The starting design is a nanobody that rests its CDR2 and CDR3 loops against a largely helical patch of its target, a DNA-binding Xre family transcriptional regulator from Acetobacteroides.

Target sequence: MLKLNLHRILTLRGIENPYSHLRSKGYQRHKITNLMQGKNATVNLEELEYLCEAYGCTPNDLLEWTPSKKNENNESHPLQPLRRSKMPVSIYKIIETLPPDRLEELERYILEKDGK

Starting nanobody: EVQLVESGGGLVQAGESLRLSCAASGSIIKDAAVGWYRQPPGKQREGVAAIFLGGGIEYAESVKGRFAISKANAKNTVYLQMNSLRPEDTAVYYCKVLYSFKTYWGQGTQVTVSS

Here is the predicted structure of the unmutated complex.
């Protein structure tokens, strides 16, 4: 199922209390629940555009696809790029556990991308 | 109803600096995404700088390293520091504020950079 999941982008951006953050932006409680858990079947395109502009992201950053049982193993499904990890991992935890040579690889990769 | 008032524009020579201010009539800036846009003579309005909710900052390529956007939440004001100004930076500069699912624009301040 394709759903809107604002919670993911807020977590990646380091916002510690996403619910409280969204309340300060004027959303009603039930709307925040729908934006964070993706329970709505419909999306207001004006609100989507607003959110993308306010958070500096694209609609793809706000969307998440969880395949049905029929599509669990369909690796050619066009929505595969929107399939997200179930549990975001803290970047600090990853860094703490990497061997030094892997940290050096990560550093080179990051510097190469930032140079562009 | 939120009102935005830009100030700090004017006529300067190339290489000089200006600081634009955008004062909001409500205590909203701490919870808003903010940005600066400009409209050069005879051209469409274009983005210059933005501060997003969650803290990211973006600049147009043409102003990177020369312009700096900031917020003073206690003063409810957005700033644009413009250094090393060029004649191409000549435009009407507009403040934009996104708050509570509404978009607010200032009325603009003229910046003219002579060679």
């Amino acid at each position: 199922m394709l759903k809107l999941n604002l919670h993911r982008i807020l977590t990646l951006r380091g916002i510690e209390n996403p619910y409280s953050h969204l309340r300060s932006k004027g959303y009603q409680r039930h709307k925040i629940t729908n934006l964070m858990q993706g329970k709505n079947a419909t999306v207001n395109l004006e609100e989507l555009e607003y959110l993308c502009e306010a958070y500096g992201c694209t609609p793809n950053d706000l969307l998440e696809w969880t395949p049905s049982k029929k599509n669990e193993n369909n690796e050619s499904h066009p929505l595969q790029p929107l399939r997200r990890s179930k549990m975001p991992v803290s970047i600090y935890k990853i860094i703490e556990t990497l061997p030094p040579d892997r940290l050096e690889e990560l550093e080179r990769y990051i510097l190469e991308k930032d140079g562009k | 109803e939120v009102q935005l008032v830009e100030s700090g524009g004017g006529l300067v020579q190339a290489g000089e600096s200006l600081r634009l201010s955008c004062a909001a009539s409500g205590s909203i800036i701490k919870d808003a995404a903010v940005g600066w846009y400009r409209q050069p003579p005879g051209k469409q309005r274009e983005g210059v700088a933005a501060i997003f909710l969650g803290g990211g900052i973006e600049y147009a390529e043409s102003v990177k390293g020369r312009f700096a956007i900031s917020k003073a939440n206690a003063k409810n004001t957005v700033y644009l520091q413009m250094n090393s100004l060029r004649p191409e930076d000549t435009a009407v500069y507009y403040c934009k504020v996104l708050y509570s699912f509404k978009t607010y624009w200032g009325q603009g301040t003229q910046v003219t950079v002579s060679s």

All structures and outcomes here are computed predictions, untested by experiment. Residues are numbered sequentially along each chain, not by an antibody scheme.

In CDR2, Phe52 and Leu53 lie against the target's Ala54 and Tyr55. In CDR3, Leu98 and Phe101 meet the target's Tyr50. Two salt bridges join binder Asp31 to target Lys25 and binder Lys96 to target Glu53. Each variant is compared with the parent sequence, the best design up to that point.

## Alanine at 54

Binder Gly54, in CDR2, only grazes the target's Arg13 and Ile15. Is Gly54 to Ala worth making?

Probably not: binding is predicted to fall, so glycine stays. The variant has no reliable placement on the target, leaving the cause unclear.

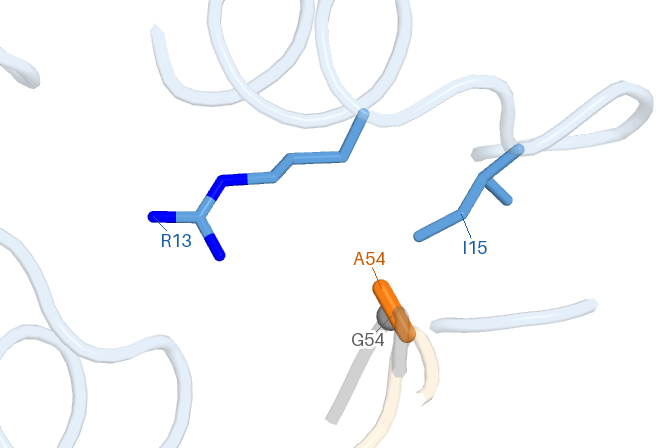
Gly54 to Ala, laid onto the parent's pose, with the old residue gray, the new one orange, and target Arg13 and Ile15 blue. Only one of the repeated predictions is pictured each time, with dashes for its possible hydrogen bonds; some don't hold up in repeat predictions, and the text doesn't count them.

## Alanine at 98

Leu98, in the binder's CDR3, lies against target Tyr50, Glu53 and Ala54. What is the verdict on Leu98 to Ala?

Detrimental to predicted binding, and the nanobody's position becomes uncertain. A lone methyl group probably cannot fill the space that leucine occupies.

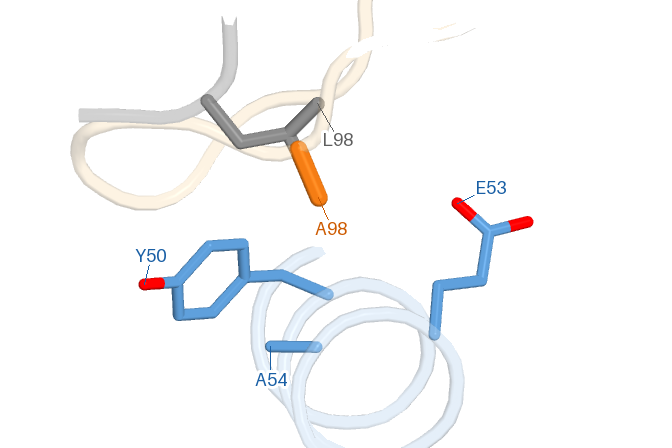
Leu98 to Ala, beside target Tyr50, Glu53 and Ala54.

## Valine at 98

Suppose Leu98 to Val puts a medium-sized hydrophobic group against those same three target residues. Is binding predicted to drop?

Yes, it is, again without a dependable pose. Both shorter side chains fall short, which suggests that leucine's reach matters. Leu98 stays.

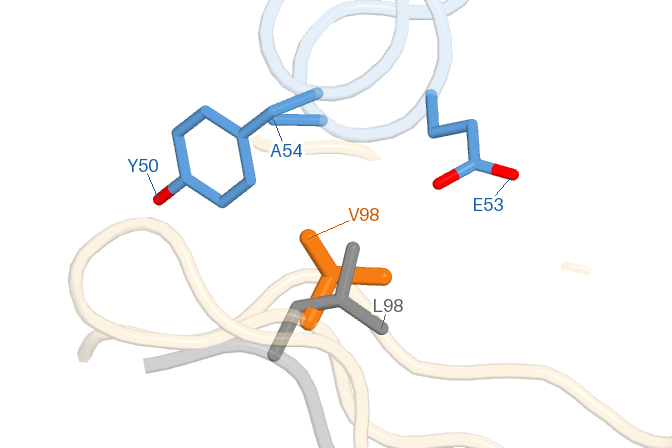
Leu98 to Val, beside target Tyr50, Glu53 and Ala54.

## Methionine at 99, isoleucine at 101

Binder Tyr99 and Phe101 both hydrogen-bond through their backbones to target Tyr50, and Phe101 nestles among target Tyr27, Glu47, Tyr50 and Leu51. Would Tyr99 to Met with Phe101 to Ile pay off?

Probably not: predicted binding falls sharply, and the pair is dropped. No convincing pose emerges. Losing the well-surrounded Phe101 ring is a plausible cause, but the two replacements cannot be separated.

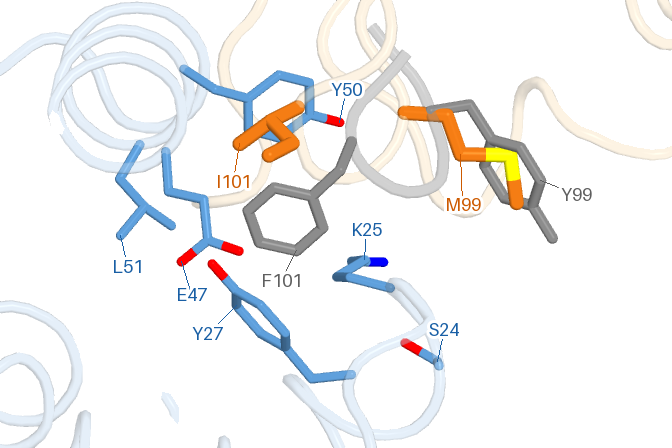
Tyr99 to Met and Phe101 to Ile, laid onto the parent's pose near target Tyr27, Glu47, Tyr50 and Leu51.

## Arginine at 103

Thr103, in the binder's CDR3, just brushes target Tyr50. How should we judge Thr103 to Arg?

Beneficial, by prediction, and it enters the parent sequence. Arginine lies along Tyr50 and forms a salt bridge with target Glu53, which loses its hydrogen bond to binder Tyr37. A long, positive side chain seems well suited to this acidic helix.

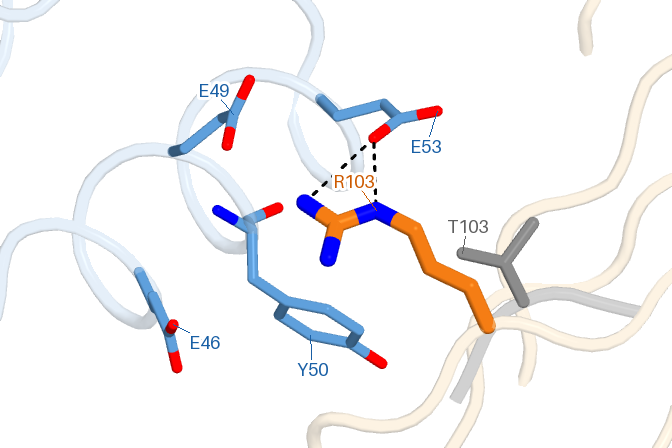
Thr103 to Arg, with target Glu46, Glu49, Tyr50 and Glu53.

## Valine for leucine at 53

Binder Leu53 touches target Ala54 and Tyr55, with a backbone-to-backbone hydrogen bond to that alanine. If we introduce Leu53 to Val, is binding expected to weaken?

No, it is predicted to stay about level, and leucine remains. Valine preserves those contacts and also touches target Lys25, which may be why it suffices here.

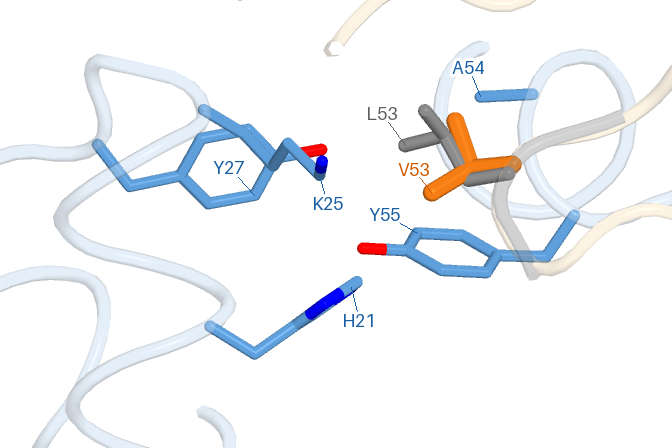
Leu53 to Val, near target Lys25, Ala54 and Tyr55.

## Tyrosine at 58, glutamine at 96

Binder Glu58, in CDR2, has no lasting contact with the target, while Lys96 pairs with target Glu53. Are Glu58 to Tyr and Lys96 to Gln worthwhile together?

Not for binding: little change is expected, and neither is kept. Neither new residue holds a target contact, but binder Arg103 gains a salt bridge to target Glu49, perhaps offsetting the one lost.

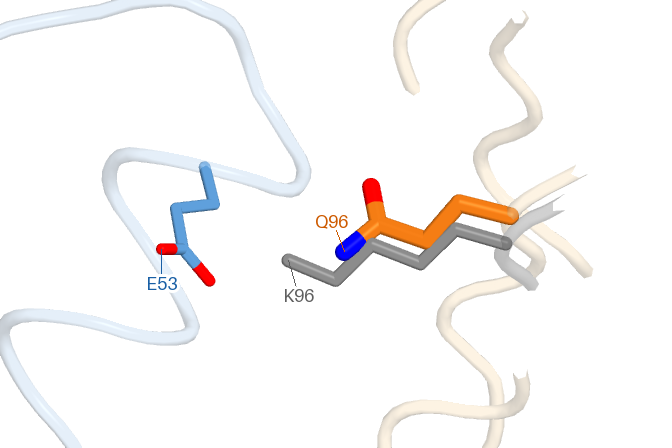
Lys96 to Gln, with target Glu53.

## Aspartate at 54

Binder Gly54 still sits at the fringe of target Arg13 and Ile15. What is the verdict on Gly54 to Asp?

Beneficial: predicted binding improves, and Asp54 is carried forward. It forms a salt bridge with Arg13 and leans on target Tyr55. Since alanine does worse than glycine, the gain probably comes from charge more than bulk.

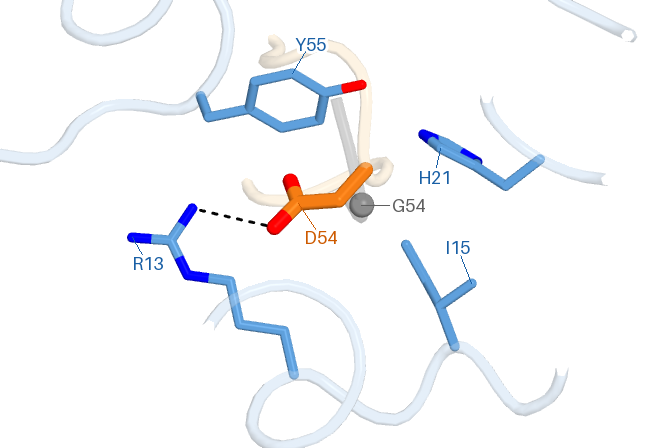
Gly54 to Asp, near target Arg13, Ile15 and Tyr55.

## Methionine at 103

Binder Arg103 rests on target Tyr50 and pairs with target Glu53. Assume Arg103 to Met: does predicted binding drop?

Yes, steeply, so arginine stays. The variant cannot be placed with confidence. Methionine is long and flexible but uncharged, which points to the salt bridge as the important feature.

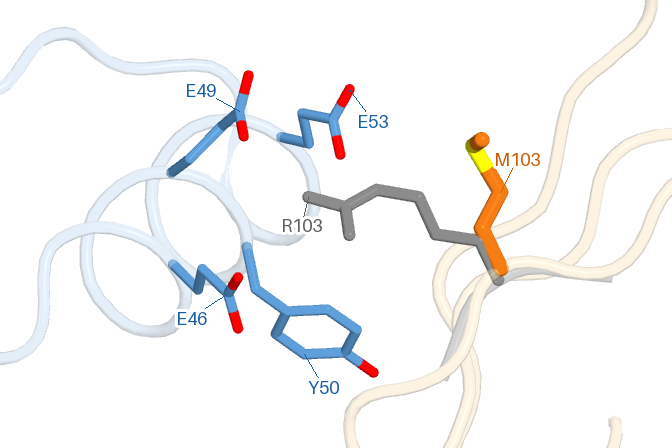
Arg103 to Met, laid onto the parent's pose beside target Glu46, Glu49, Tyr50 and Glu53.

## Isoleucine for leucine at 53

In this parent, binder Leu53 contacts target Lys25, Ala54 and Tyr55. Is there anything to gain from Leu53 to Ile?

Probably not: binding is predicted to weaken, and leucine is retained. Isoleucine keeps the same contacts and backbone hydrogen bond. Elsewhere, binder Asp54 loses touch with target Tyr55, while binder Tyr37 regains its bond to target Glu53. These mixed changes do not clearly explain the loss.

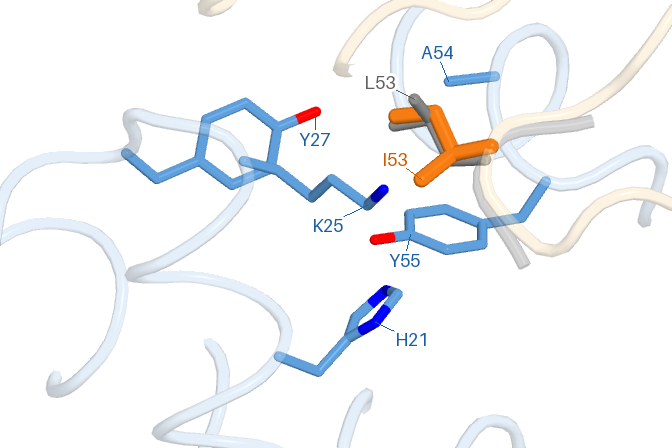
Leu53 to Ile, near target Lys25, Ala54 and Tyr55.

## Isoleucine at 103

Arg103 to Ile puts a branched hydrocarbon where the binder's arginine meets target Tyr50 and Glu53. How does it fare?

It is strongly detrimental to predicted binding and is discarded. As with methionine, there is no trustworthy pose, and the likely reason is that isoleucine cannot pair with Glu53.

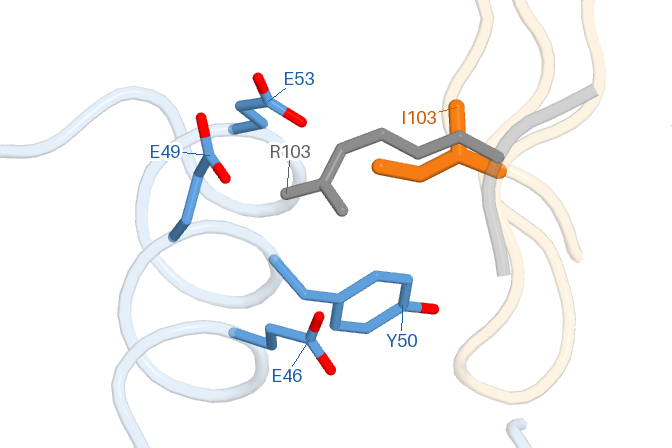
Arg103 to Ile, with target Glu46, Glu49, Tyr50 and Glu53.

## Phenylalanine at 53, arginine at 56

Binder Leu53 lies against target Lys25, Ala54 and Tyr55, while binder Gly56, also in CDR2, makes no consistent contact. With Leu53 to Phe and Gly56 to Arg together, is binding predicted to fall?

No, it is predicted to rise, and both join the parent sequence. Phe53 keeps leucine's contacts and adds target Tyr50. Arg56 hydrogen-bonds to the backbone of target Tyr55 and Gly56, despite lying near the like charge of target Arg13. Binder Asp31 trades its salt bridge with target Lys25 for contact with Ser24, and binder Ala33 leaves target Ala54. Either replacement, or both, could supply the gain.

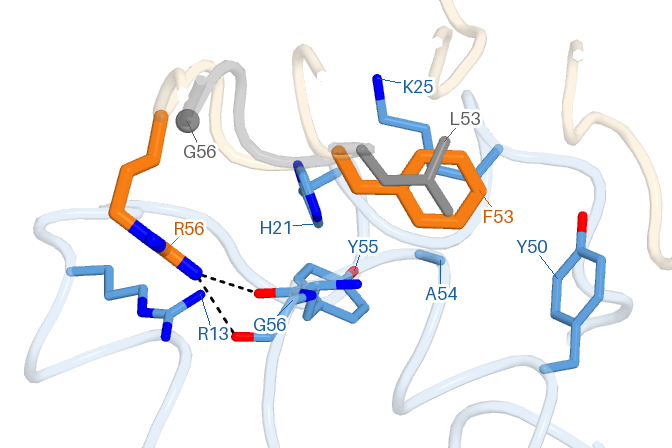
Leu53 to Phe and Gly56 to Arg, with target Arg13, Lys25, Tyr50, Ala54, Tyr55 and Gly56.

## Phenylalanine at 99

Binder Tyr99 uses its backbone to bond to target Tyr50. Is Tyr99 to Phe, which removes the ring's hydroxyl, worth it?

Not for binding, which is expected to stay much the same, so tyrosine remains. Phe99 keeps the backbone bond and touches target Lys25 and Gly26, and binder Ser100 gains a hydrogen bond to that glycine's backbone. The hydroxyl appears dispensable.

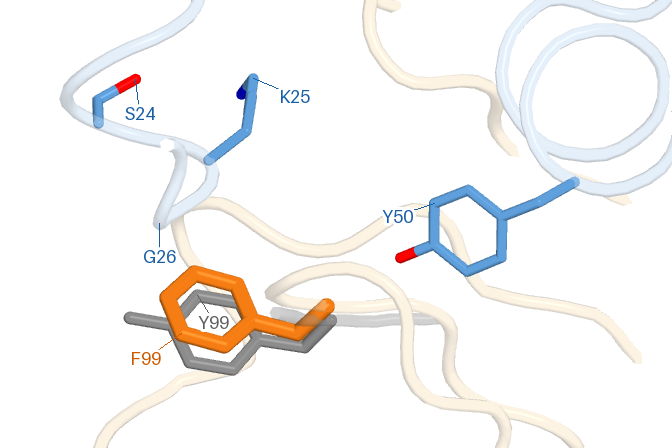
Tyr99 to Phe, near target Lys25, Gly26 and Tyr50.

## Isoleucine for phenylalanine at 53

Binder Phe53 spans target Lys25, Tyr50, Ala54 and Tyr55. What is the verdict on Phe53 to Ile?

Detrimental, according to the prediction, and phenylalanine stays. Isoleucine holds three of those contacts but misses Tyr50. Binder Asp31 and Ala33 recover their earlier contacts, apparently too little to make up for the ring.

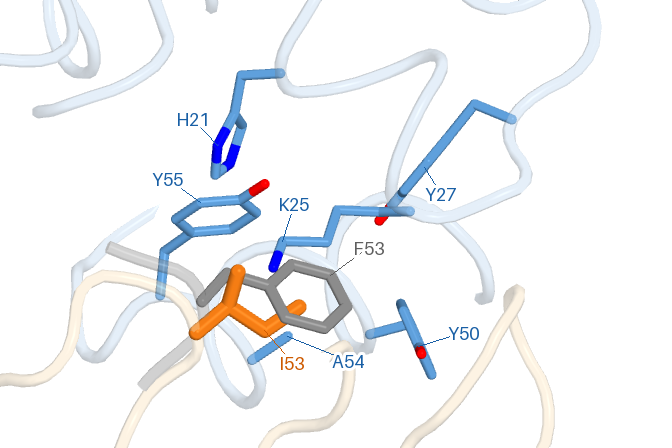
Phe53 to Ile, near target Lys25, Tyr50, Ala54 and Tyr55.

## Arginine at 100

Ser100, in the binder's CDR3, shares a backbone-to-backbone hydrogen bond with target Lys25. Suppose we make Ser100 to Arg: is binding expected to suffer?

No, it is predicted to improve, and Arg100 is carried forward. Both Arg100 and binder Phe101 now lie against target Gly26, while the bond to Lys25 and that from binder Tyr99 to target Tyr50 disappear. Arg100 makes no salt bridge, so a closer fit against the target's loop may be the reason.

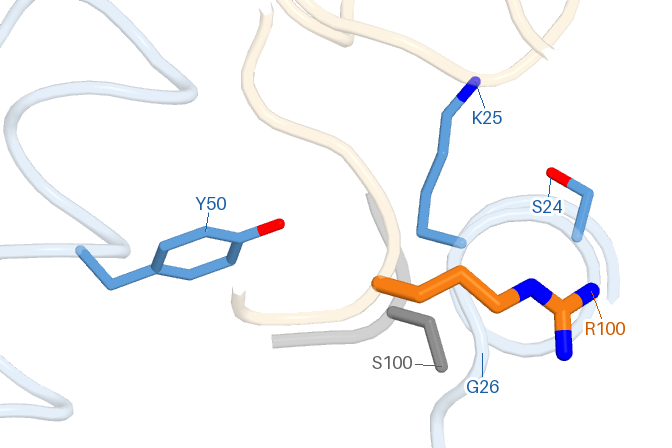
Ser100 to Arg, near target Ser24, Lys25, Gly26 and Tyr50.

## Tryptophan at 54, tyrosine at 103

Binder Asp54 pairs with target Arg13 and touches Ile15 and Tyr55 nearby, while binder Arg103 pairs with target Glu53. Would Asp54 to Trp with Arg103 to Tyr be a good trade?

Probably not: a large fall in binding is predicted, and neither is kept. Trp54 touches the same three residues, and Tyr103 rests on target Tyr50 and bonds to its backbone, but both salt bridges vanish. Aromatic contact seems a poor substitute, though each replacement's share of the loss is unknown.

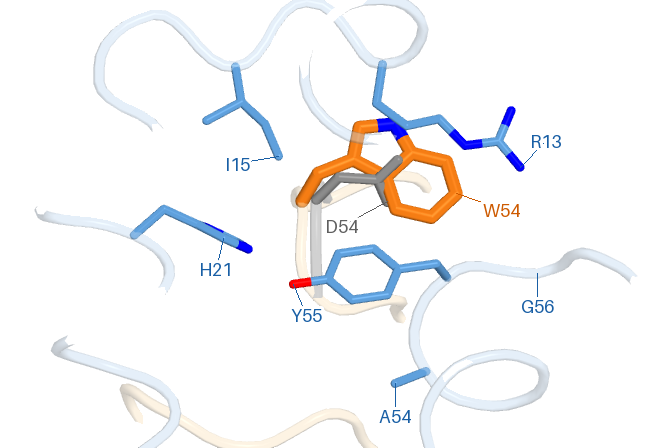
Asp54 to Trp, near target Arg13, Ile15 and Tyr55.

## Tyrosine at 53

Phe53 to Tyr adds a hydroxyl to the binder ring that meets target Lys25, Tyr50, Ala54 and Tyr55. How should we rate it?

Neutral for predicted binding, so the parent sequence stands. Tyrosine keeps those contacts and adds a hydrogen bond to target Tyr50, but binder Phe101 no longer nestles against that residue. The two effects may cancel.

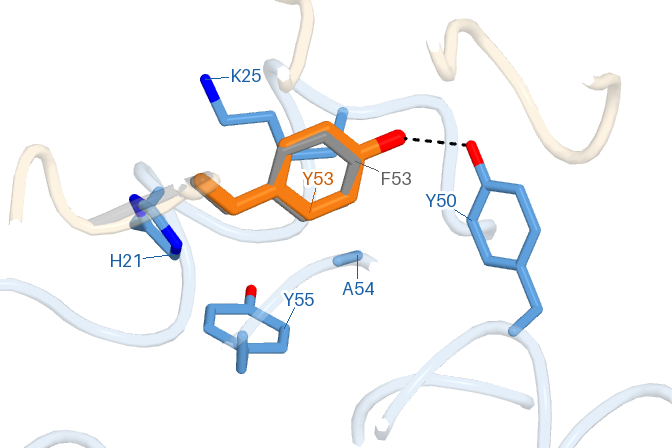
Phe53 to Tyr, near target Lys25, Tyr50, Ala54 and Tyr55.

## Valine for phenylalanine at 53

Assume Phe53 to Val, at the binder position that touches those same four target residues. Is binding predicted to drop?

Yes, and by a wide margin, so Phe53 stays. Valine keeps the backbone hydrogen bond but misses target Tyr50. The CDR1 contacts shift, and binder Phe101 leaves target Gly26. Valine matches leucine in an earlier parent, but leucine does not reach Tyr50 either, so the ring's extra reach is probably what is lost here.

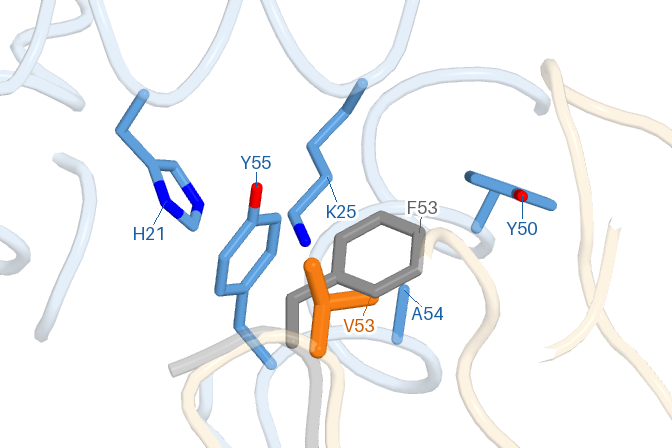
Phe53 to Val, near target Lys25, Tyr50, Ala54 and Tyr55.

## What the target wants

The best design combines Leu53 to Phe, Gly54 to Asp, Gly56 to Arg, Ser100 to Arg and Thr103 to Arg. It has a confidently modelled interface and is predicted to bind far better than the starting nanobody.

Final sequence: EVQLVESGGGLVQAGESLRLSCAASGSIIKDAAVGWYRQPPGKQREGVAAIFFDGRIEYAESVKGRFAISKANAKNTVYLQMNSLRPEDTAVYYCKVLYRFKRYWGQGTQVTVSS

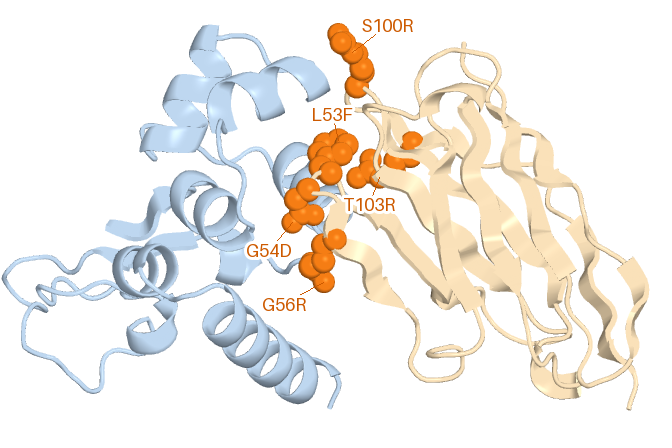
The whole final complex, with the target pale blue, the binder pale orange, and side chains that differ from the start as orange spheres.

The predictions favor a hydrophobic center over the target's Tyr50, Ala54 and Tyr55. On the binder, that means an aromatic ring at 53, either Phe or Tyr, and leucine at 98. Phe101 probably belongs here too, though it is only replaced as part of a pair.

Around that center they favor matched charges: binder Asp54 facing target Arg13, and binder Arg103 facing target Glu53. Arginine is also favored at binder position 100, against target Gly26, and Arg56 is supported in combination with Phe53. Binder positions 58, 96 and 99 look more forgiving, on limited evidence.

The changes to avoid, by these predictions, are shortening Leu98, exchanging the ring at 53 for Val or Ile, placing alanine at 54, and giving up the positive charge at 103 for a hydrophobic side chain.